Student: The target is a DUF2147 domain-containing protein from Burkholderiales, and the site is a stretch of strands and loops where aromatic rings lie among charged side chains. How does a helical minibinder cover the rings while accommodating the charges?

Target sequence: MKMSTVFAGMLIGASVGHAQAQDNGDDFVGYWKTAQGEGIVQLQRCPLYKNAPPTALCGVIVWDAEVKNPRRSTSLDCNRKVFEASKFDGGVWREGWAFDTRKRKFYSAKLRLKGGNLHVRAYVGSEINGETEIFTRVAEVPPGCADRKPESISVNGAGR

Starting binder: SVEDLSEEEEYDLIQELMDGMTAEEREAFFEFAEEQERREGEGSVSLRTFLRYMLEFLRQRRRR

Structure prediction before any mutation:
Amino acid sequence: MKMSTVFAGMLIGASVGHAQAQDNGDDFVGYWKTAQGEGIVQLQRCPLYKNAPPTALCGVIVWDAEVKNPRRSTSLDCNRKVFEASKFDGGVWREGWAFDTRKRKFYSAKLRLKGGNLHVRAYVGSEINGETEIFTRVAEVPPGCADRKPESISVNGAGR
Amino acid sequence: SVEDLSEEEEYDLIQELMDGMTAEEREAFFEFAEEQERREGEGSVSLRTFLRYMLEFLRQRRRR
Repeated sequence: MKMSTVFAGMLIGASVGHAQAQDNGDDFVGYWKTAQGEGIVQLQRCPLYKNAPPTALCGVIVWDAEVKNPRRSTSLDCNRKVFEASKFDGGVWREGWAFDTRKRKFYSAKLRLKGGNLHVRAYVGSEINGETEIFTRVAEVPPGCADRKPESISVNGAGR
Repeated sequence: SVEDLSEEEEYDLIQELMDGMTAEEREAFFEFAEEQERREGEGSVSLRTFLRYMLEFLRQRRRR
């Protein structure tokens, strides 16, 4: 039997392996550059404190193009949580909120993946009246918000 | 005290309150806040005002 026949034959495993990431929403995890390119948001499962199942997706600003610009005080937004959604269903992160750091305004939010891009739907009331911004995945984050020294991890809680 | 909060502290408190809401409560709050903005004639509100709307909403909705 040829090696290619293993793929063509009753390859139940191939079908099964493909379904895992789509069922739980973890394909959304990663670094996403905002539609205008001014920021990068890291999406990841929200931190757990014991006995709480991880059901939510969190977004934190990890880079802002204005961090290096002395005329703007962008440090206020570095490392700020700007998104959370509590439910993944039907390919969509739902029951979410997002904070627009420019408008300084909170919105209801849903996330979808389309063509490898993150579609962020922000709205008030009905989703139909919202707007969608398209974020693009990036592999790495430039220096800025996330340049933390190891010592900051062991801060006042060195022995926490 | 709420009246002594910096903008950063106002944001942090809003976020904490948001995290404590159910999804239904958040959606209702956003509609409430939009209506308050319309009634008060404000096209954009400060974080202080948004926090006030949120505290008012939670107080009304959950009944003391």

Tutor: All the structures and binding effects here come from prediction, with none measured in a laboratory. At the start, the binder's Tyr11, Ile14, Met18, Phe30 and Phe50 gather around the target's Phe106, with Met18 and Phe30 also reaching Trp97. Binder glutamates pair with the target's Arg104 and Lys105.

Student: Where does the variant with Y11F, F50Y and L55H land relative to the start?

Tutor: Far above it in the predictions, so it becomes the current lead. In helix 1, Phe11 stays against the target's Arg80, Phe99 and Phe106 but lacks tyrosine's hydrogen bond to the Lys81 backbone. In helix 3, Tyr50 still meets Phe106, and His55 makes no steady contact. The binder's Asp19 also loses its salt bridge to Lys81. These contacts don't explain the gain, and no single substitution can take credit.

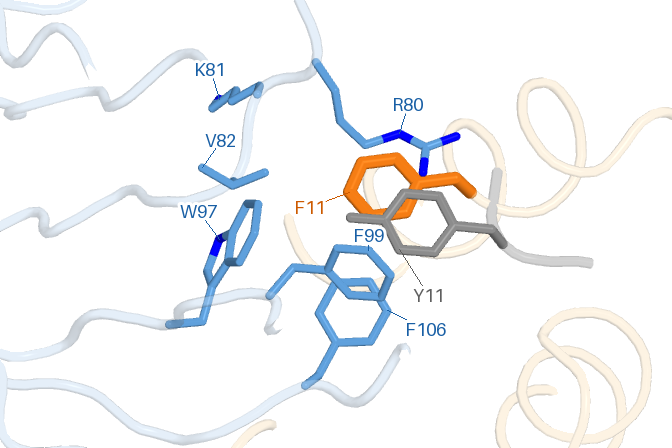
Y11F near the target's Arg80, Lys81, Phe99 and Phe106, with the old side chain gray, the new one orange and target residues blue. These views use one predicted model apiece and draw its polar contacts as dashes; a bond that most other predictions lack is treated as absent in the text.

Student: How does a variant with E9D, A23T and E37A fare against the current lead?

Tutor: Far worse, as modelled, and its placement is too uncertain to read contacts from. Glu9 has no steady partner to lose, but in helix 2, Ala23 rests against the target's Glu95 and Glu37 pairs with Lys105. Branched threonine may fit poorly, and alanine cannot form that salt bridge.

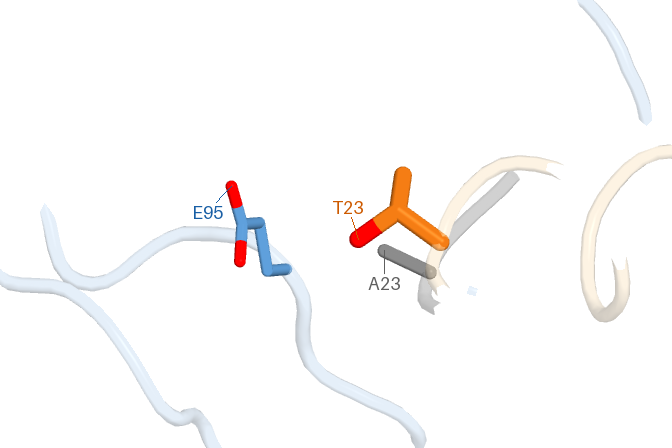
A23T beside the target's Glu95, with the variant laid onto the earlier pose.

Student: Would R26Q, F30L and E34M compromise the binder's hold?

Tutor: Yes, the predicted hold is much weaker, and the binder shifts. Gln26 loses arginine's hydrogen bond to the target's Glu95 backbone and only grazes Trp97. Leu30 keeps Phe106 and Ser108 but gives up Trp97 and Tyr107, while Met34 keeps Val124 without the Lys105 salt bridge. New salt bridges elsewhere apparently cannot offset helix 2's losses.

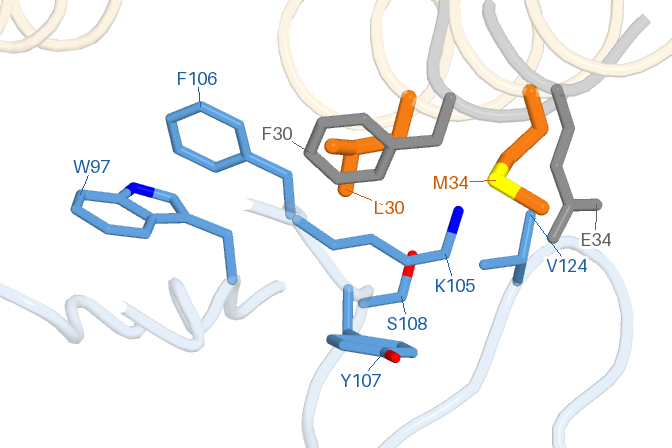
F30L and E34M among the target's Trp97, Lys105, Phe106, Tyr107, Ser108 and Val124.

Student: Where does A23G alone land?

Tutor: Far below the current lead in predicted binding. Without its methyl group, residue 23 leaves the target's Glu95. The binder moves, parting its Glu31 from Gly125 and its Glu37 from Lys105. Glycine also favors helices less than alanine does, so it may unsettle helix 2.

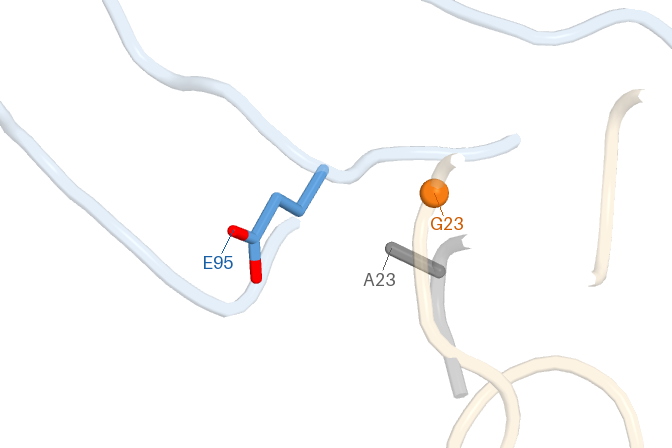
A23G next to the target's Glu95.

Student: And how does Q15S fare?

Tutor: It is predicted to fare worse. From helix 1, Gln15 lies along the target's Lys81 and Trp97, and serine seems too short to do more than brush them. The binder's Asp19 regains its salt bridge to Lys81, but that doesn't rescue the variant.

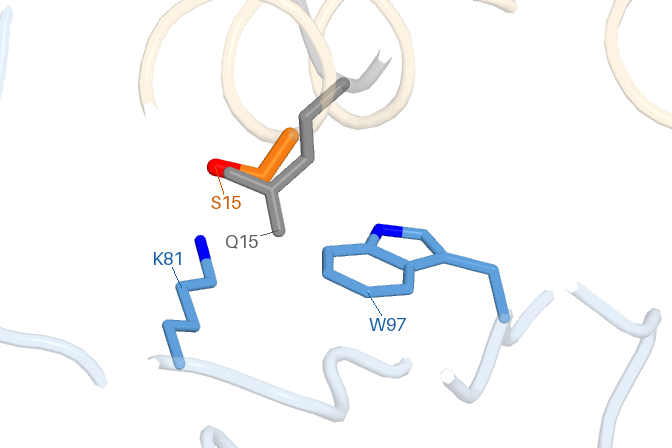
Q15S with the target's Lys81 and Trp97.

Student: Would D19N, F30Q and E31Q loosen the hold?

Tutor: Probably by a lot, according to the model. Asn19 replaces a repulsion from the target's Glu84 with hydrogen bonds to Glu84 and Trp97. However, Gln30 abandons Trp97 and the strand from Phe106 to Ser108 for Val124, Gln31 loses Val124 and Gly125, and the binder shifts. Losing the broad phenyl ring plausibly outweighs any benefit from Asn19.

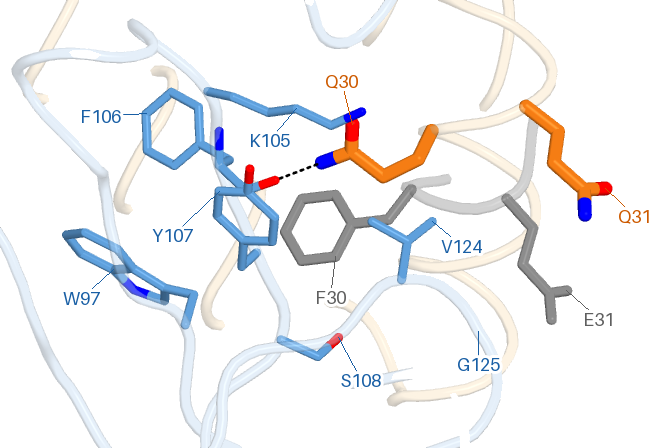
F30Q and E31Q near the target's Trp97, Phe106, Val124 and Gly125.

Student: Where do M18L, E31A and A33S put the design?

Tutor: Far below the current lead, by prediction. In helix 1, Leu18 keeps the target's Phe106 but misses Trp97, whereas flexible methionine spans both. Ala31 scarcely reaches Val124, and residue 33 has no steady contact either way. Thinner coverage may contribute, though the causes can't be separated.

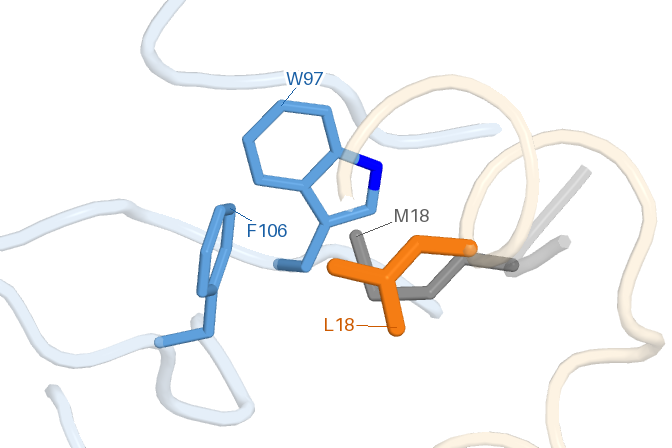
M18L with the target's Trp97 and Phe106.

Student: How does the variant with L5M, E8Q and I14T fare?

Tutor: Its computed binding is far worse. Loop residue 5 has no steady contact before or after, and residue 8 trades a glancing touch on the target's Arg80 for one on Leu76. Thr14 still meets Phe106, but brings a hydroxyl where isoleucine offers only hydrocarbon. That may matter, as may the binder's Leu47 slipping off Phe99.

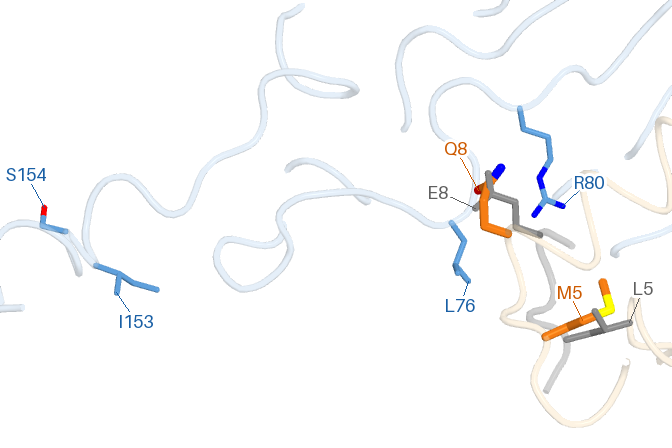
E8Q and L5M with the target's Leu76, Arg80, Ile153 and Ser154.

Student: Would E31Y compromise the hold?

Tutor: Unlikely; the predicted hold stays about the same, and the current lead keeps Glu31. Tyrosine retains the contact with the target's Val124 and drops Gly125. This suggests that position 31 needs no negative charge and gains little from a ring.

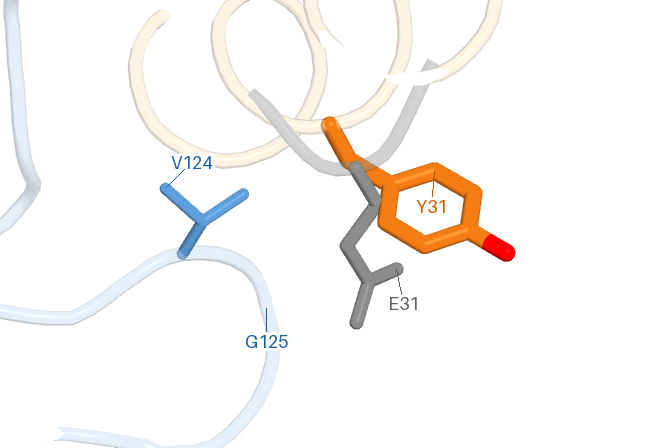
E31Y beside the target's Val124 and Gly125.

Student: Where does L47K land?

Tutor: Below the current lead in the predictions. Leu47, in helix 3, sits against the target's Phe99, while lysine finds no steady partner and the binder shifts. A charged tip probably suits this aromatic patch poorly.

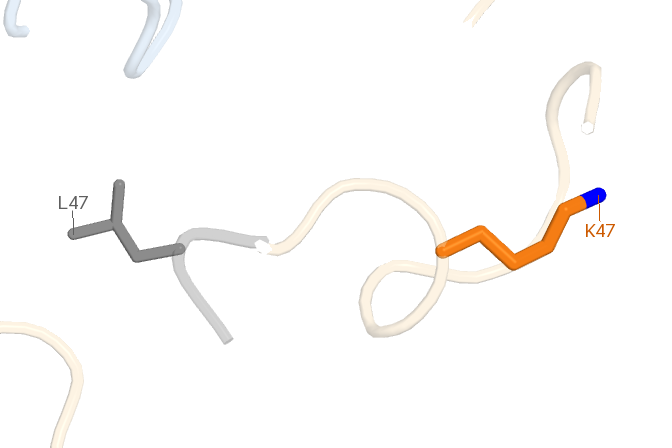
L47K with the old binder laid onto the new pose, and no target residue close enough to be drawn.

Student: How do A23Q, E34R and Y50D fare together?

Tutor: Far worse, the model predicts. Gln23 still touches the target's Glu95. Arg34 hydrogen-bonds to the Val124 backbone but cannot pair with the positive Lys105, and Asp50 only skims Phe106 and its neighbors. The binder moves, and its Phe30 also leaves Phe106, so uncovering that ring is a plausible cost.

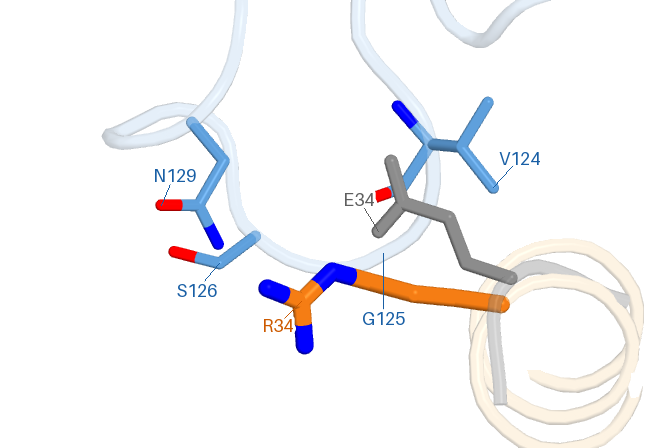
E34R near the target's Val124, Gly125, Ser126 and Asn129, with the old binder laid onto the new pose.

Student: Would Q15F, A23D and E37L weaken the hold?

Tutor: Yes, the expected loss is large. Phe15 reaches more of the target, adding Val82, Phe83, Glu84 and Phe106. But Asp23 sets a negative charge beside Glu95, and Leu37 trades Lys105 for Gly157. As the binder shifts, its Glu7 and Glu34 lose their salt bridges. Broader contact at one position doesn't guarantee a better interface.

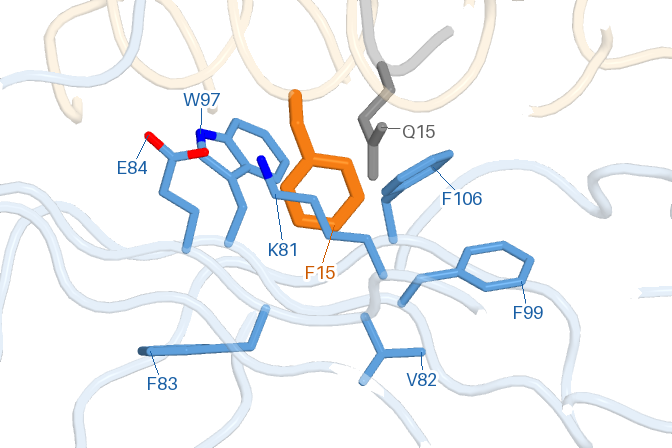
Q15F among the target's Lys81, Val82, Phe83, Glu84, Trp97 and Phe106.

Student: Where does the variant with I14Y, E34D and Y50R land?

Tutor: Far below the current lead, with no reliable binding position predicted. Ile14 and Tyr50 both touch the target's Phe106, so extra bulk and charge could disrupt that cluster. Aspartate may also be too short to reach Lys105 as Glu34 does. All of that is conjecture.

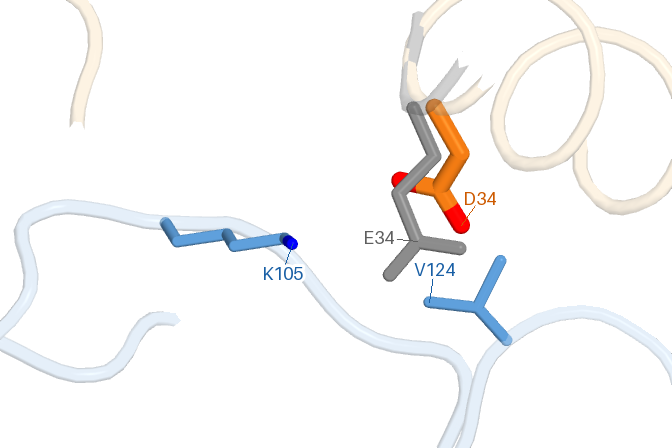
E34D near the target's Lys105 and Val124, with the variant laid onto the earlier pose.

Student: How about M18L with E31T and E37Y?

Tutor: Predicted binding is far worse. Here Leu18 reaches both of the target's rings, Trp97 and Phe106, so losing Trp97 can't be a general objection to leucine. Thr31 hardly meets Val124 and Gly125, and Tyr37 lies against Lys105 without a salt bridge. These modest changes don't clearly explain so large a drop.

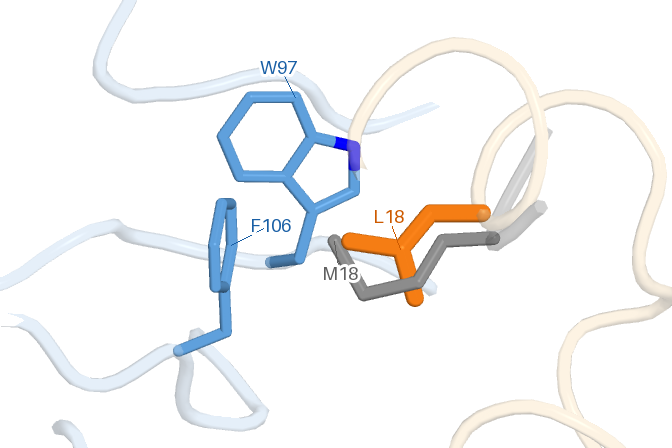
M18L alongside the target's Trp97 and Phe106.

Student: Would E7R, E37F and L47M compromise the hold?

Tutor: Unlikely; the predicted hold tightens, and this variant becomes the current lead. In helix 1, Arg7 forfeits glutamate's salt bridges to the target's Arg80 and Arg104. Phe37 trades its salt bridge for close contact with Lys105, whose long carbon chain can suit a ring. Met47 reaches Phe106 as well as Phe99. The binder's Val45 also meets Lys105, and its Tyr50 hydrogen-bonds to the Phe106 backbone. Closer packing plausibly outweighs the lost charge pairs.

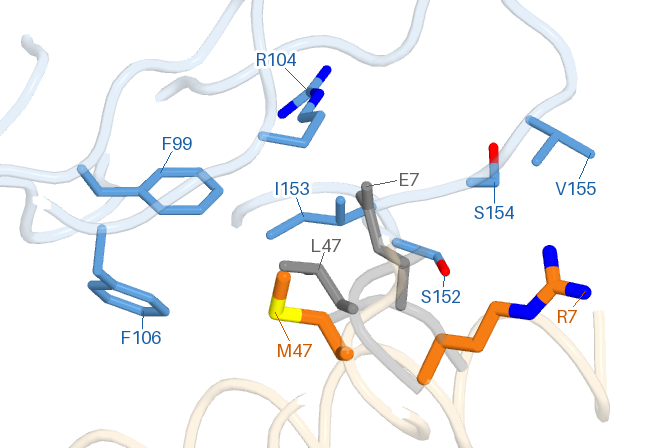
L47M and E7R with the target's Phe99, Arg104, Phe106 and Ser152 to Val155.

Student: Where does R7E land relative to that new lead?

Tutor: Above it in predicted binding, so it takes over. Arg7 has no steady partner, whereas Glu7 restores the salt bridges to the target's Arg80 and Arg104, and the binder's Gln15 gains contact with Lys81. A negative charge evidently suits this positive patch. The previous gain therefore seems to come from E37F, L47M or both, despite E7R.

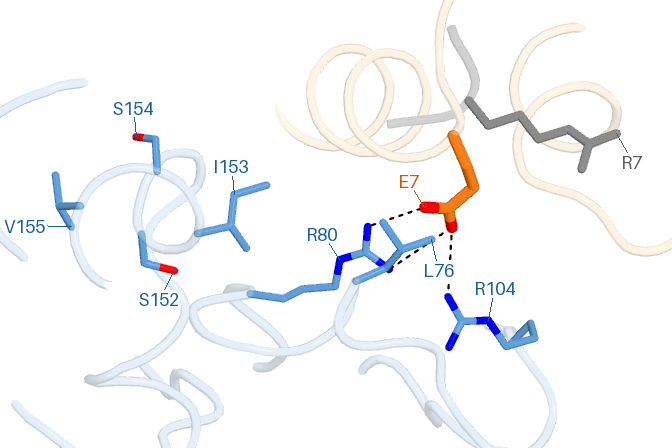
R7E near the target's Leu76, Arg80 and Arg104.

Student: How does a variant with E7S, R26Q and E31D fare?

Tutor: Far worse in the model, which cannot place it with any certainty. Serine lacks the charge that pairs Glu7 with the target's arginines. Glutamine may lose Arg26's hold on Glu95 and Trp97, and aspartate has less reach toward Val124. Their separate effects are unknown.

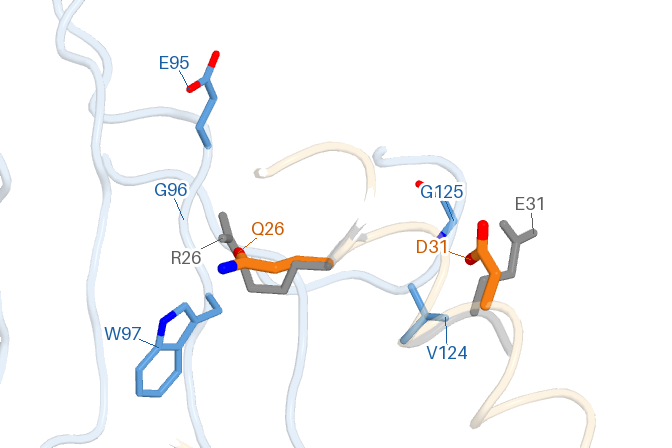
R26Q and E31D near the target's Glu95, Trp97, Val124 and Gly125, with the variant laid onto the earlier pose.

Student: Which design comes out best overall?

Tutor: The one produced by R7E, which carries Y11F, E37F, L47M, F50Y and L55H relative to the start. It is predicted to bind far better than the starting design, and its interface is modelled with confidence.

Final binder: SVEDLSEEEEFDLIQELMDGMTAEEREAFFEFAEEQFRREGEGSVSMRTYLRYMHEFLRQRRRR

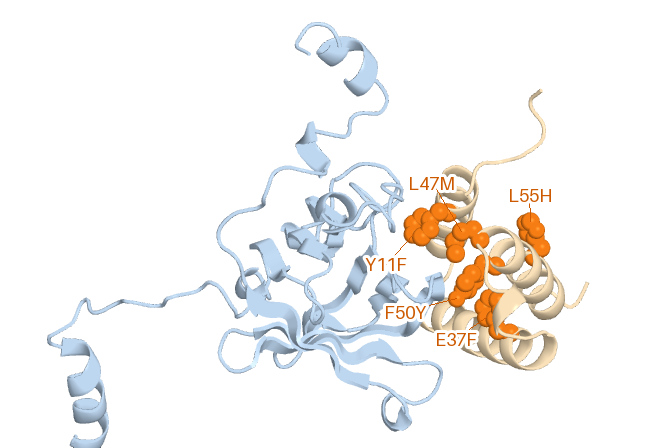
The whole final complex, with the target pale blue, the binder pale orange and side chains that differ from the start as orange spheres.

Student: So what does this target want from a binder?

Tutor: The predictions favor a largely nonpolar cover over the target's Trp97, Phe99 and Phe106, supplied by the binder's Phe11, Ile14, Met18, Phe30, Met47 and Tyr50. Around it, they favor glutamate at 7 for the target's Arg80 and Arg104, glutamate at 34 for Lys105, arginine at 26 for Trp97 and the Glu95 backbone, and small, helix-friendly alanine at 23. Position 15 benefits from glutamine's reach. Position 37 can carry phenylalanine, at least alongside Met47, and position 31 accepts tyrosine.

The clearest things to avoid are glycine at 23, serine at 15, lysine at 47 and arginine at 7, each supported by a single-substitution comparison. The predictions also disfavor small polar or charged replacements in the cover, and giving up Arg26 or Glu34, but that evidence comes from combined substitutions and is less certain.